# Redesigning a minibinder against CopG

The target is the CopG protein.

Target sequence: MRYTMKRTMMTLALLATFSGQALATQVVNHKSPYCGCCTEWTKHMEENGFTVKEVLHDNMDSIKQQLGVKPKLASCHTAEIGGYVFEGHIPAQDIKDFLANPPKNAKGLAVPGMPMGSPGMEYGDKKDSYAVYAFNEHGQVFEYRSYQGN

Starting minibinder: DEEEEEEERDIIFLAKLRARIIRIVRKALTDRTEASLAQYKMQLKQIEFELMKLEEKTKSPEIKAIVAELLPMVDFAEKIVDFLQEEVEKEKQ

Computed backbone of the complex, before any changes:
Amino acid sequence: MRYTMKRTMMTLALLATFSGQALATQVVNHKSPYCGCCTEWTKHMEENGFTVKEVLHDNMDSIKQQLGVKPKLASCHTAEIGGYVFEGHIPAQDIKDFLANPPKNAKGLAVPGMPMGSPGMEYGDKKDSYAVYAFNEHGQVFEYRSYQGN
Amino acid sequence: DEEEEEEERDIIFLAKLRARIIRIVRKALTDRTEASLAQYKMQLKQIEFELMKLEEKTKSPEIKAIVAELLPMVDFAEKIVDFLQEEVEKEKQ
């Protein structure tokens, strides 16, 4: 009896999958030049597999208006990813979950304000309670996820 | 020496933050749209957070004293913006 030796010679086809990295998600993070917590959020996103380009604005009001972020949802920075809008200190995992399965007609996610303990807003062990909201092009807002503080 | 240079940089940074607080209040008093007031509120929150981080990090009694002076100033500025936001909200109703 003889062993049939199959050596898979063409696992080299897996090398072609490296070009799939052209699908790596790029974040355009619109921020003020002076926003330290916005930059810390950029680092959080990069640590979670995103590539981030920071775009500096002296006045954030016009870019938020152009991207459809209502004042009641506003935070210190506004990001664009894959045609969606992400406002504020949103955990990267929520963004990944959203991009994998966007709610119908959703324009993006928002965390209004700058809750203590959200990504980029870490300060010791202090954590505010906050929600991540989904919003649509009509200005309707829905809770997407919530985080319990301490 | 390196610690003295860091302290000088922190003093300059704090002087810039003080000027920014004053400028934000001035802008809030003259540019009272819902969008602009929300932005000014966020800028004051950012300054407050930077002051808190510097106070926690620094070993300099001088830096701690400047932060202790600036934190109430930011708090007062936030209260001004809160009042203006309430006025704008009333006008919508």

Nothing here was measured: every structure and every effect on binding is a computed prediction.

## Mutant 1: E56Y

Here's my read on E56Y: probably a loss in affinity. Glu56, on the binder's second helix, lay against the target's Tyr123, and the new tyrosine did the same. Neighboring aromatic rings can stack well, but this one found no additional partner, and the contacts don't explain the drop. The starting design remained the current lead.

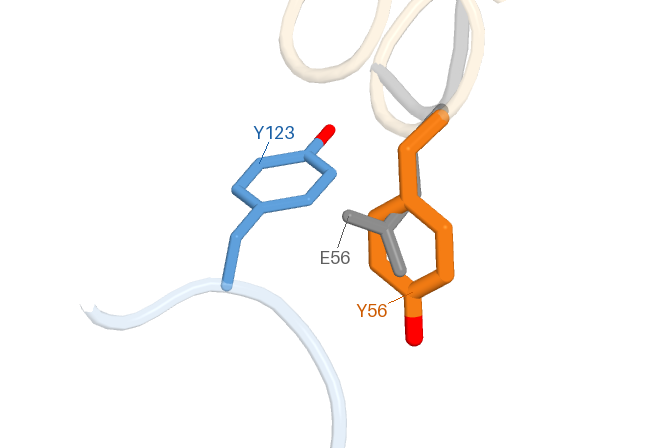
E56Y beside the target's Tyr123, with the old side chain in gray, the new one in orange and target residues in blue. Throughout, dashed lines are the polar contacts of just the one model drawn; the discussion ignores those that don't recur across predictions.

## Mutant 2: R20M and M52W

With R20M and M52W applied, predicted binding was sharply reduced. In the current lead, Arg20 on helix 1 rested against the target's Tyr34, and Met52 on helix 2 against its Tyr123. The mutant could not be placed reliably on the target and was dropped. Losing arginine's charge beside an aromatic ring might have hurt, as might tryptophan's bulk, but the two effects can't be separated.

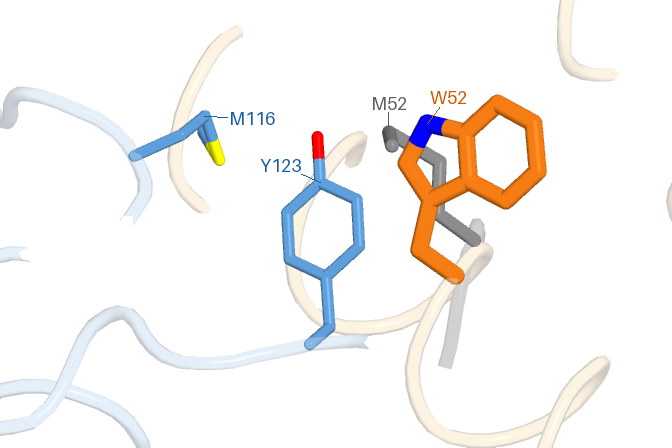
M52W with the target's Met116 and Tyr123.

## Mutant 3: E34D and Q46F

The prediction placed E34D with Q46F far below the current lead. On helix 2, Glu34 had touched the target's Pro71, while Gln46 nestled against its Cys35, Cys76 and Met114. No dependable binding arrangement emerged, and neither change was kept. A phenyl ring may be too large for that sulfur-rich spot, though the shorter side chain at 34 could also have contributed.

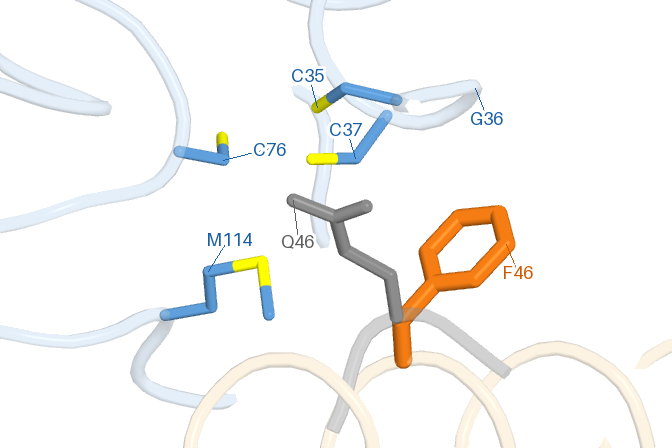
Q46F among the target's Cys35, Gly36, Cys37, Cys76 and Met114.

## Mutant 4: Q39S and F49M

Versus the current lead, Q39S with F49M was predicted to bind far worse. Both sit on helix 2, where Gln39 had met the target's Asp61 and Phe49 its Met116 and Met121. The mutant's position on the target was uncertain, and it was set aside. Methionines pack well against aromatic faces, so removing the ring is a plausible cause, but so is serine's short reach.

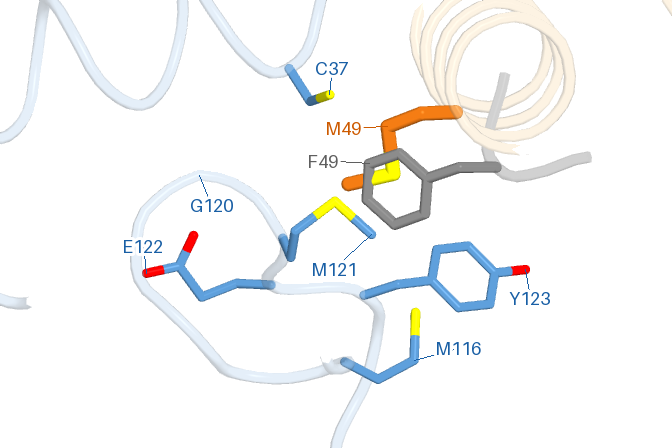
F49M near the target's Cys37, Met116, Met121 and Tyr123.

## Mutant 5: E34Y and Q39E

E34Y and Q39E, within the binder's contact helix, had a roughly neutral influence on predicted binding. The binder's new Tyr34 gave up the contact with the target's Pro71, and Glu39 leaned on the target's Met60 instead of Asp61. Either both shifts mattered little or they offset each other. The current lead stood.

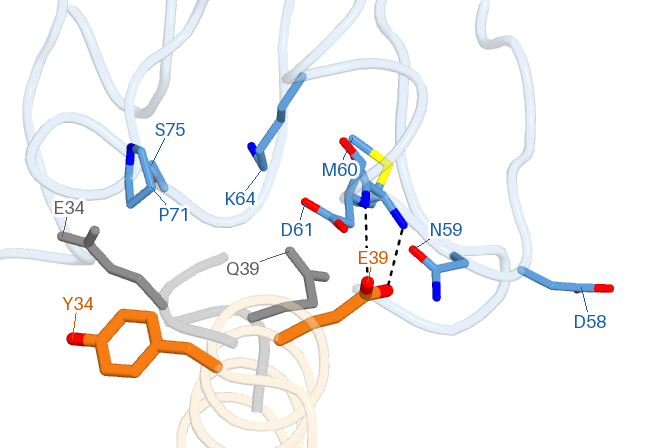
Q39E and E34Y with nearby target residues, including Met60, Asp61 and Pro71.

## Mutant 6: M52F and E56I

Here's my read on M52F with E56I: probably a large loss in affinity. Met52 and Glu56, a helical turn apart, had both touched the target's Tyr123. Their replacements yielded no trustworthy model of the complex and were discarded. Perhaps that tyrosine is easier to accommodate with flexible side chains than with a ring and a branched one, though neither change was tested alone.

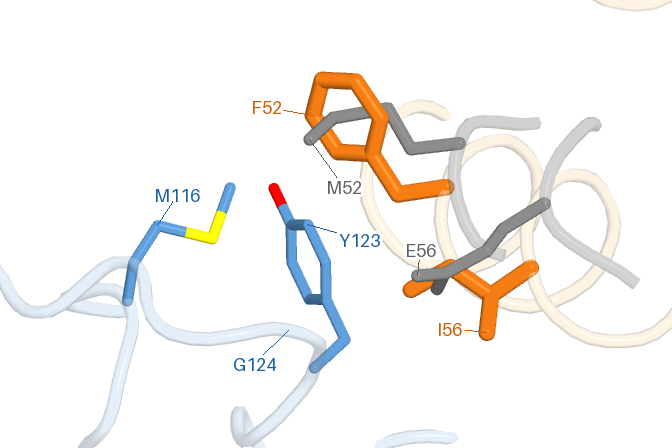
M52F and E56I near the target's Met116, Tyr123 and Gly124.

## Mutant 7: Q46E

With Q46E applied, predicted binding was enhanced. Glutamate has nearly the same shape as glutamine, with a negative carboxylate in place of the neutral amide, and it sat against the same target residues: Cys35, Cys76 and Met114. The similar shape presumably preserved the fit, but the contacts don't reveal the source of the gain. This mutant became the current lead.

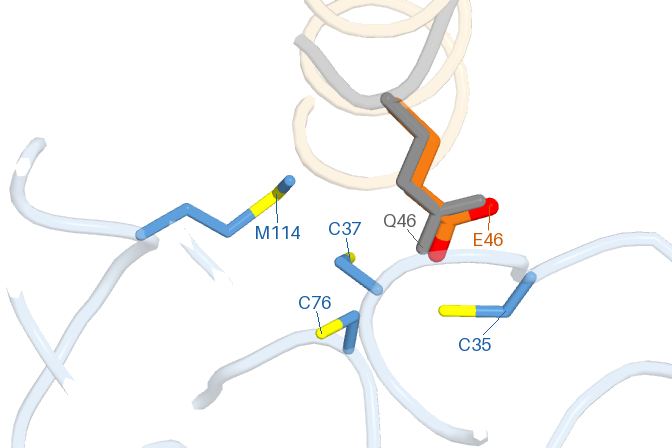
Q46E with the target's Cys35, Cys37, Cys76 and Met114.

## Mutant 8: F49R

The prediction placed F49R far below the current lead, in which Phe49 was surrounded by the target's Cys37, Met116, Met121 and Tyr123. With arginine there, the binder had no reliable placement. This lone change points to position 49 as an anchor, probably because a largely nonpolar patch welcomes a flat hydrophobic ring and makes a charge costly to bury. Phe49 stayed.

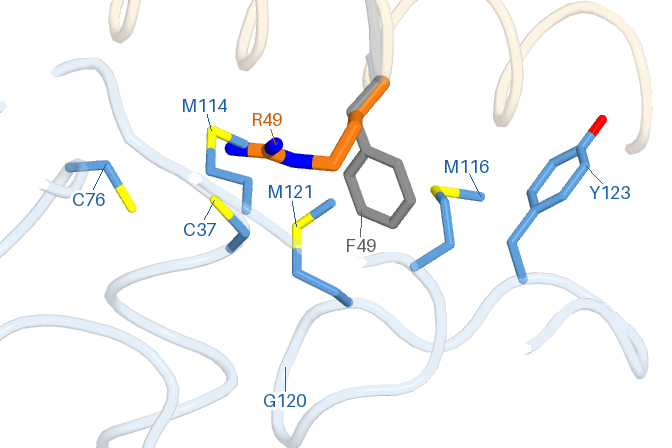
F49R, laid onto the earlier design's pose, near the target's Cys37, Met116, Met121 and Tyr123.

## Mutant 9: Q39D and E50D

Versus the current lead, Q39D with E50D was predicted to bind better. Gln39 had been touching the target's Asn59, Met60 and Asp61, and hydrogen-bonding to the Met60 backbone. Asp39 kept that bond and the packing on Met60, but brought its negative charge close to Asp61. Further along helix 2, position 50 went from grazing the target's Gly36 and Cys37 to grazing its Tyr34 and Gly36.

Hydrogen bonds from the backbone of the binder's Ser36 and Met52, to the target's Asp61 and Tyr123 respectively, also disappeared. The contacts therefore don't account for the improvement, and neither change can claim it alone. Both were carried into the new current lead.

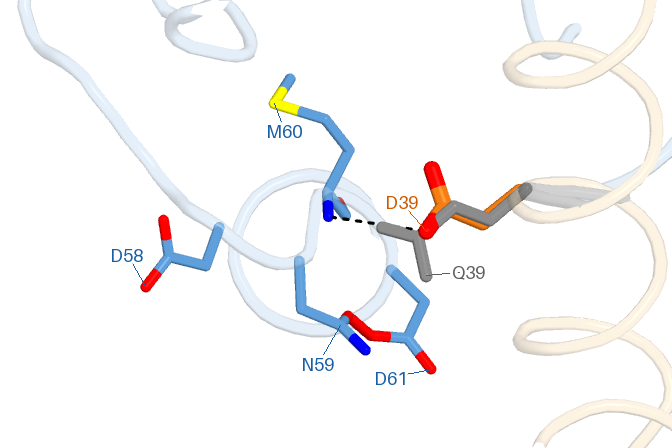
Q39D with the target's Asp58, Asn59, Met60 and Asp61.

## Mutant 10: E91A

E91A had an essentially neutral influence on predicted binding. Position 91 lies near the end of helix 3, and neither glutamate nor alanine made lasting contact with the target, which probably explains the indifference. The change was not adopted.

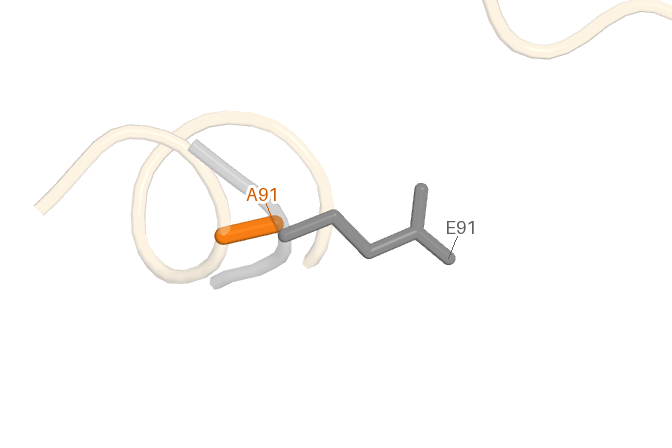
E91A, with no target residue close enough to be drawn.

## Mutant 11: D31E and M42E

Here's my read on D31E with M42E: probably a large loss in affinity. Asp31, in a binder loop, had sat near the like-charged Asp61 of the target, whereas Glu31 made no persistent contact. Met42 on helix 2 had fitted against the target's Ser75, Cys76, Gly113 and Met114. Glu42 kept Ser75 and Met114 and reached Ala74, but lost Cys76 and Gly113.

Putting a charge where a hydrophobic side chain had packed is the likelier culprit, though the pairing leaves that unproven. New contacts with the target's Tyr34 and Gln65 did not compensate, and the mutant was dropped.

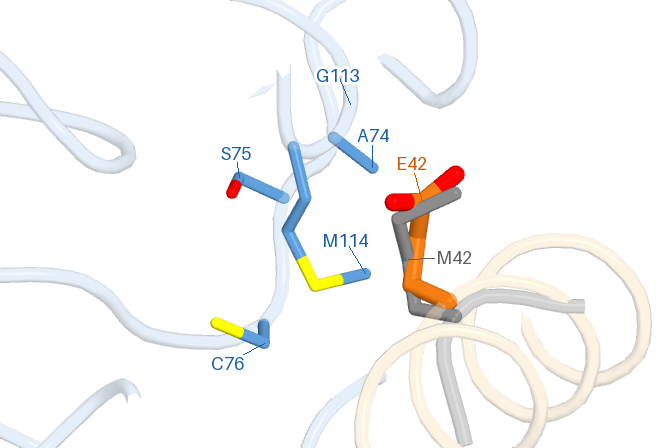
M42E with the target's Ala74, Ser75, Cys76, Gly113 and Met114.

## Mutant 12: I63V and D82E

With I63V and D82E applied, predicted binding was about the same. Both are conservative swaps on helix 3, and neither position engaged the target before or after. The current lead was unchanged.

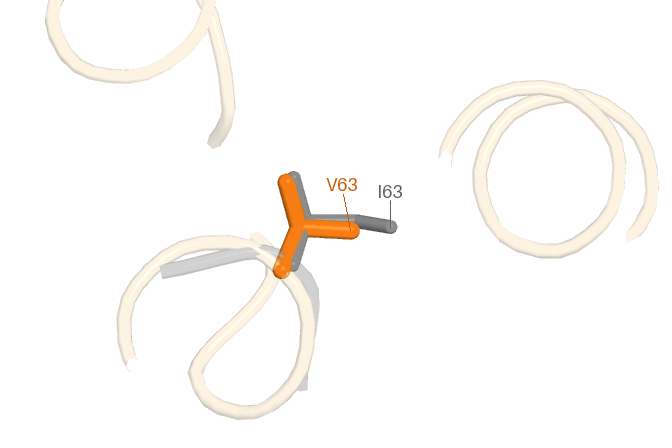
I63V, with no target residue near enough to show.

## Mutant 13: E34F and E46P

The prediction placed E34F with E46P about level with the current lead. Phe34 lost touch with the target's Pro71. Pro46 held on to the target's Cys35, Cys76 and Met114 and added Cys37. Elsewhere, the binder's Lys16 reached the target's Tyr34, and Arg20 met its Pro33 and hydrogen-bonded to its Asp58 backbone, while Met42 lost the target's Gly113.

Proline usually strains a helix, so this tolerance was surprising. It suggests that position 46 can manage without a charge if it stays well packed, although the other shifts may have masked a cost. Neither change was kept.

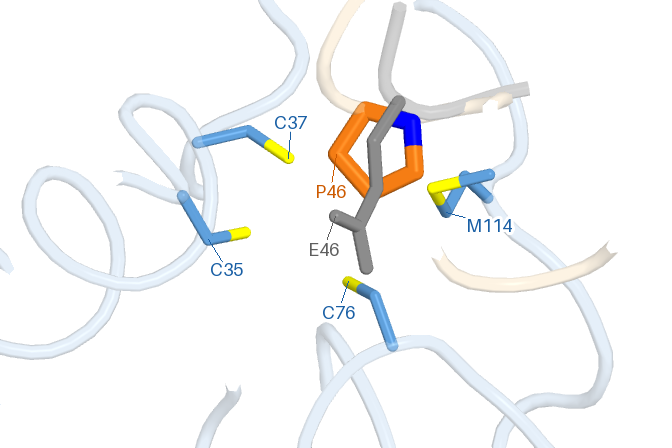
E46P with the target's Cys35, Cys37, Cys76 and Met114.

## Mutant 14: E34R

Versus the current lead, E34R was predicted to bind worse. Arg34 lost the contact with the target's Pro71, while the binder's Phe13 and Lys16 settled on the target's Tyr34 and Asp50 hydrogen-bonded to its Gly36 backbone. Tyrosine and phenylalanine at 34 had also lost Pro71, in double mutants that held level, so the charge reversal may matter more than the missing contact. Glu34 stayed.

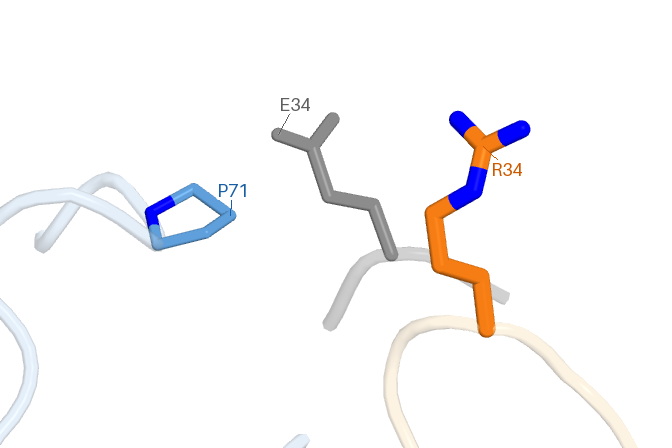
E34R with the target's Pro71.

## Mutant 15: E46N and K53W

E46N and K53W, within the binding helix, strongly disfavored binding in the prediction. Asn46 still touched the target's Cys35 and Met114 but no longer Cys76, which glutamine, glutamate and proline had all reached. Lys53 had brushed the target's Glu122 and Tyr123, and Trp53 brushed only Tyr123.

The binder's Met52 regained its backbone hydrogen bond to Tyr123, but that was not enough. Poorer packing at 46 and the loss of a positive charge near Glu122 are both plausible causes. The pair was discarded.

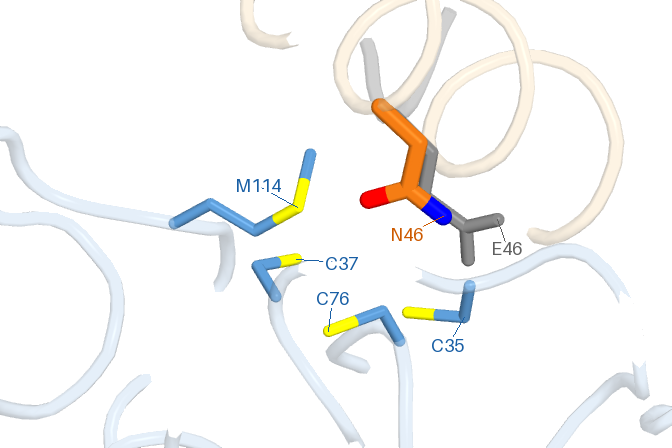
E46N with the target's Cys35, Cys37, Cys76 and Met114.

## Mutant 16: K45E

Here's my read on K45E: probably a loss in affinity. Lys45 on helix 2 had lain against the target's Met114, which the shorter glutamate only skimmed. The binder's Glu34 and Met42 also lost the target's Pro71 and Gly113, respectively, although helix 1 gained contacts with its Pro33 and Tyr34. Lysine's long hydrocarbon stem probably covers the methionine better, and its charge may matter too. Lys45 was retained.

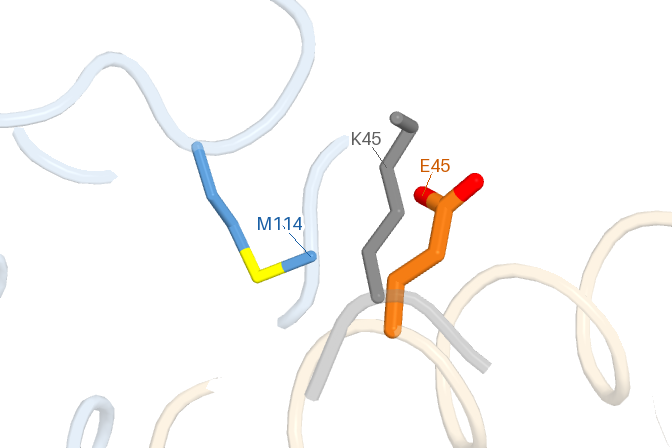
K45E with the target's Met114.

## What CopG wants from a binder

The best design overall was mutant 9, carrying Q39D, Q46E and E50D. It was predicted to bind far better than the starting design, with a confidently modelled interface.

Final sequence: DEEEEEEERDIIFLAKLRARIIRIVRKALTDRTEASLADYKMQLKEIEFDLMKLEEKTKSPEIKAIVAELLPMVDFAEKIVDFLQEEVEKEKQ

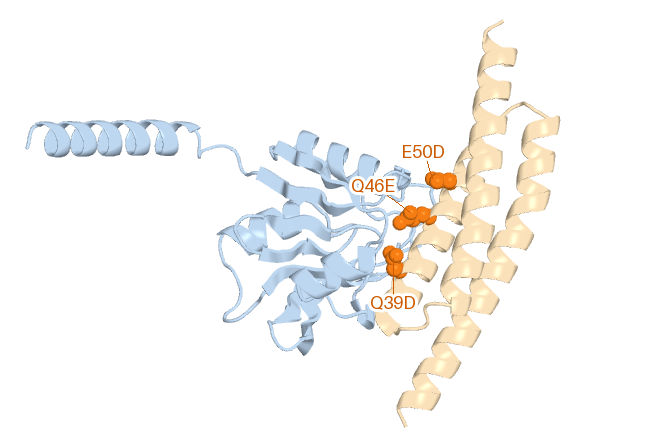
The final complex, with the target in pale blue, the binder in pale orange and side chains that differ from the start as orange spheres.

The predictions favor a helix laid along the target's cysteine- and methionine-rich loops. On the binder, that means a hydrophobic ring at 49, a long lysine at 45 over the target's Met114, and probably a nonpolar Met42. Position 46 did better with glutamate than glutamine, and appears to need a side chain that fits against the target's Cys35, Cys76 and Met114 together.

Toward the edges, they favor Asp39, hydrogen-bonded to the target's Met60 backbone, in combination with Asp50. They also support keeping flexible Met52 and Glu56 against the target's Tyr123 and, more tentatively, Arg20 on its Tyr34. The helix 3 changes made little difference.

The predictions argue against arginine at 34 or 49, glutamate at 45 and tyrosine at 56. Glutamate at 42, asparagine at 46, methionine at 49 and bulky aromatics at 46, 52 or 53 are also suspect, though each was tested only alongside another change.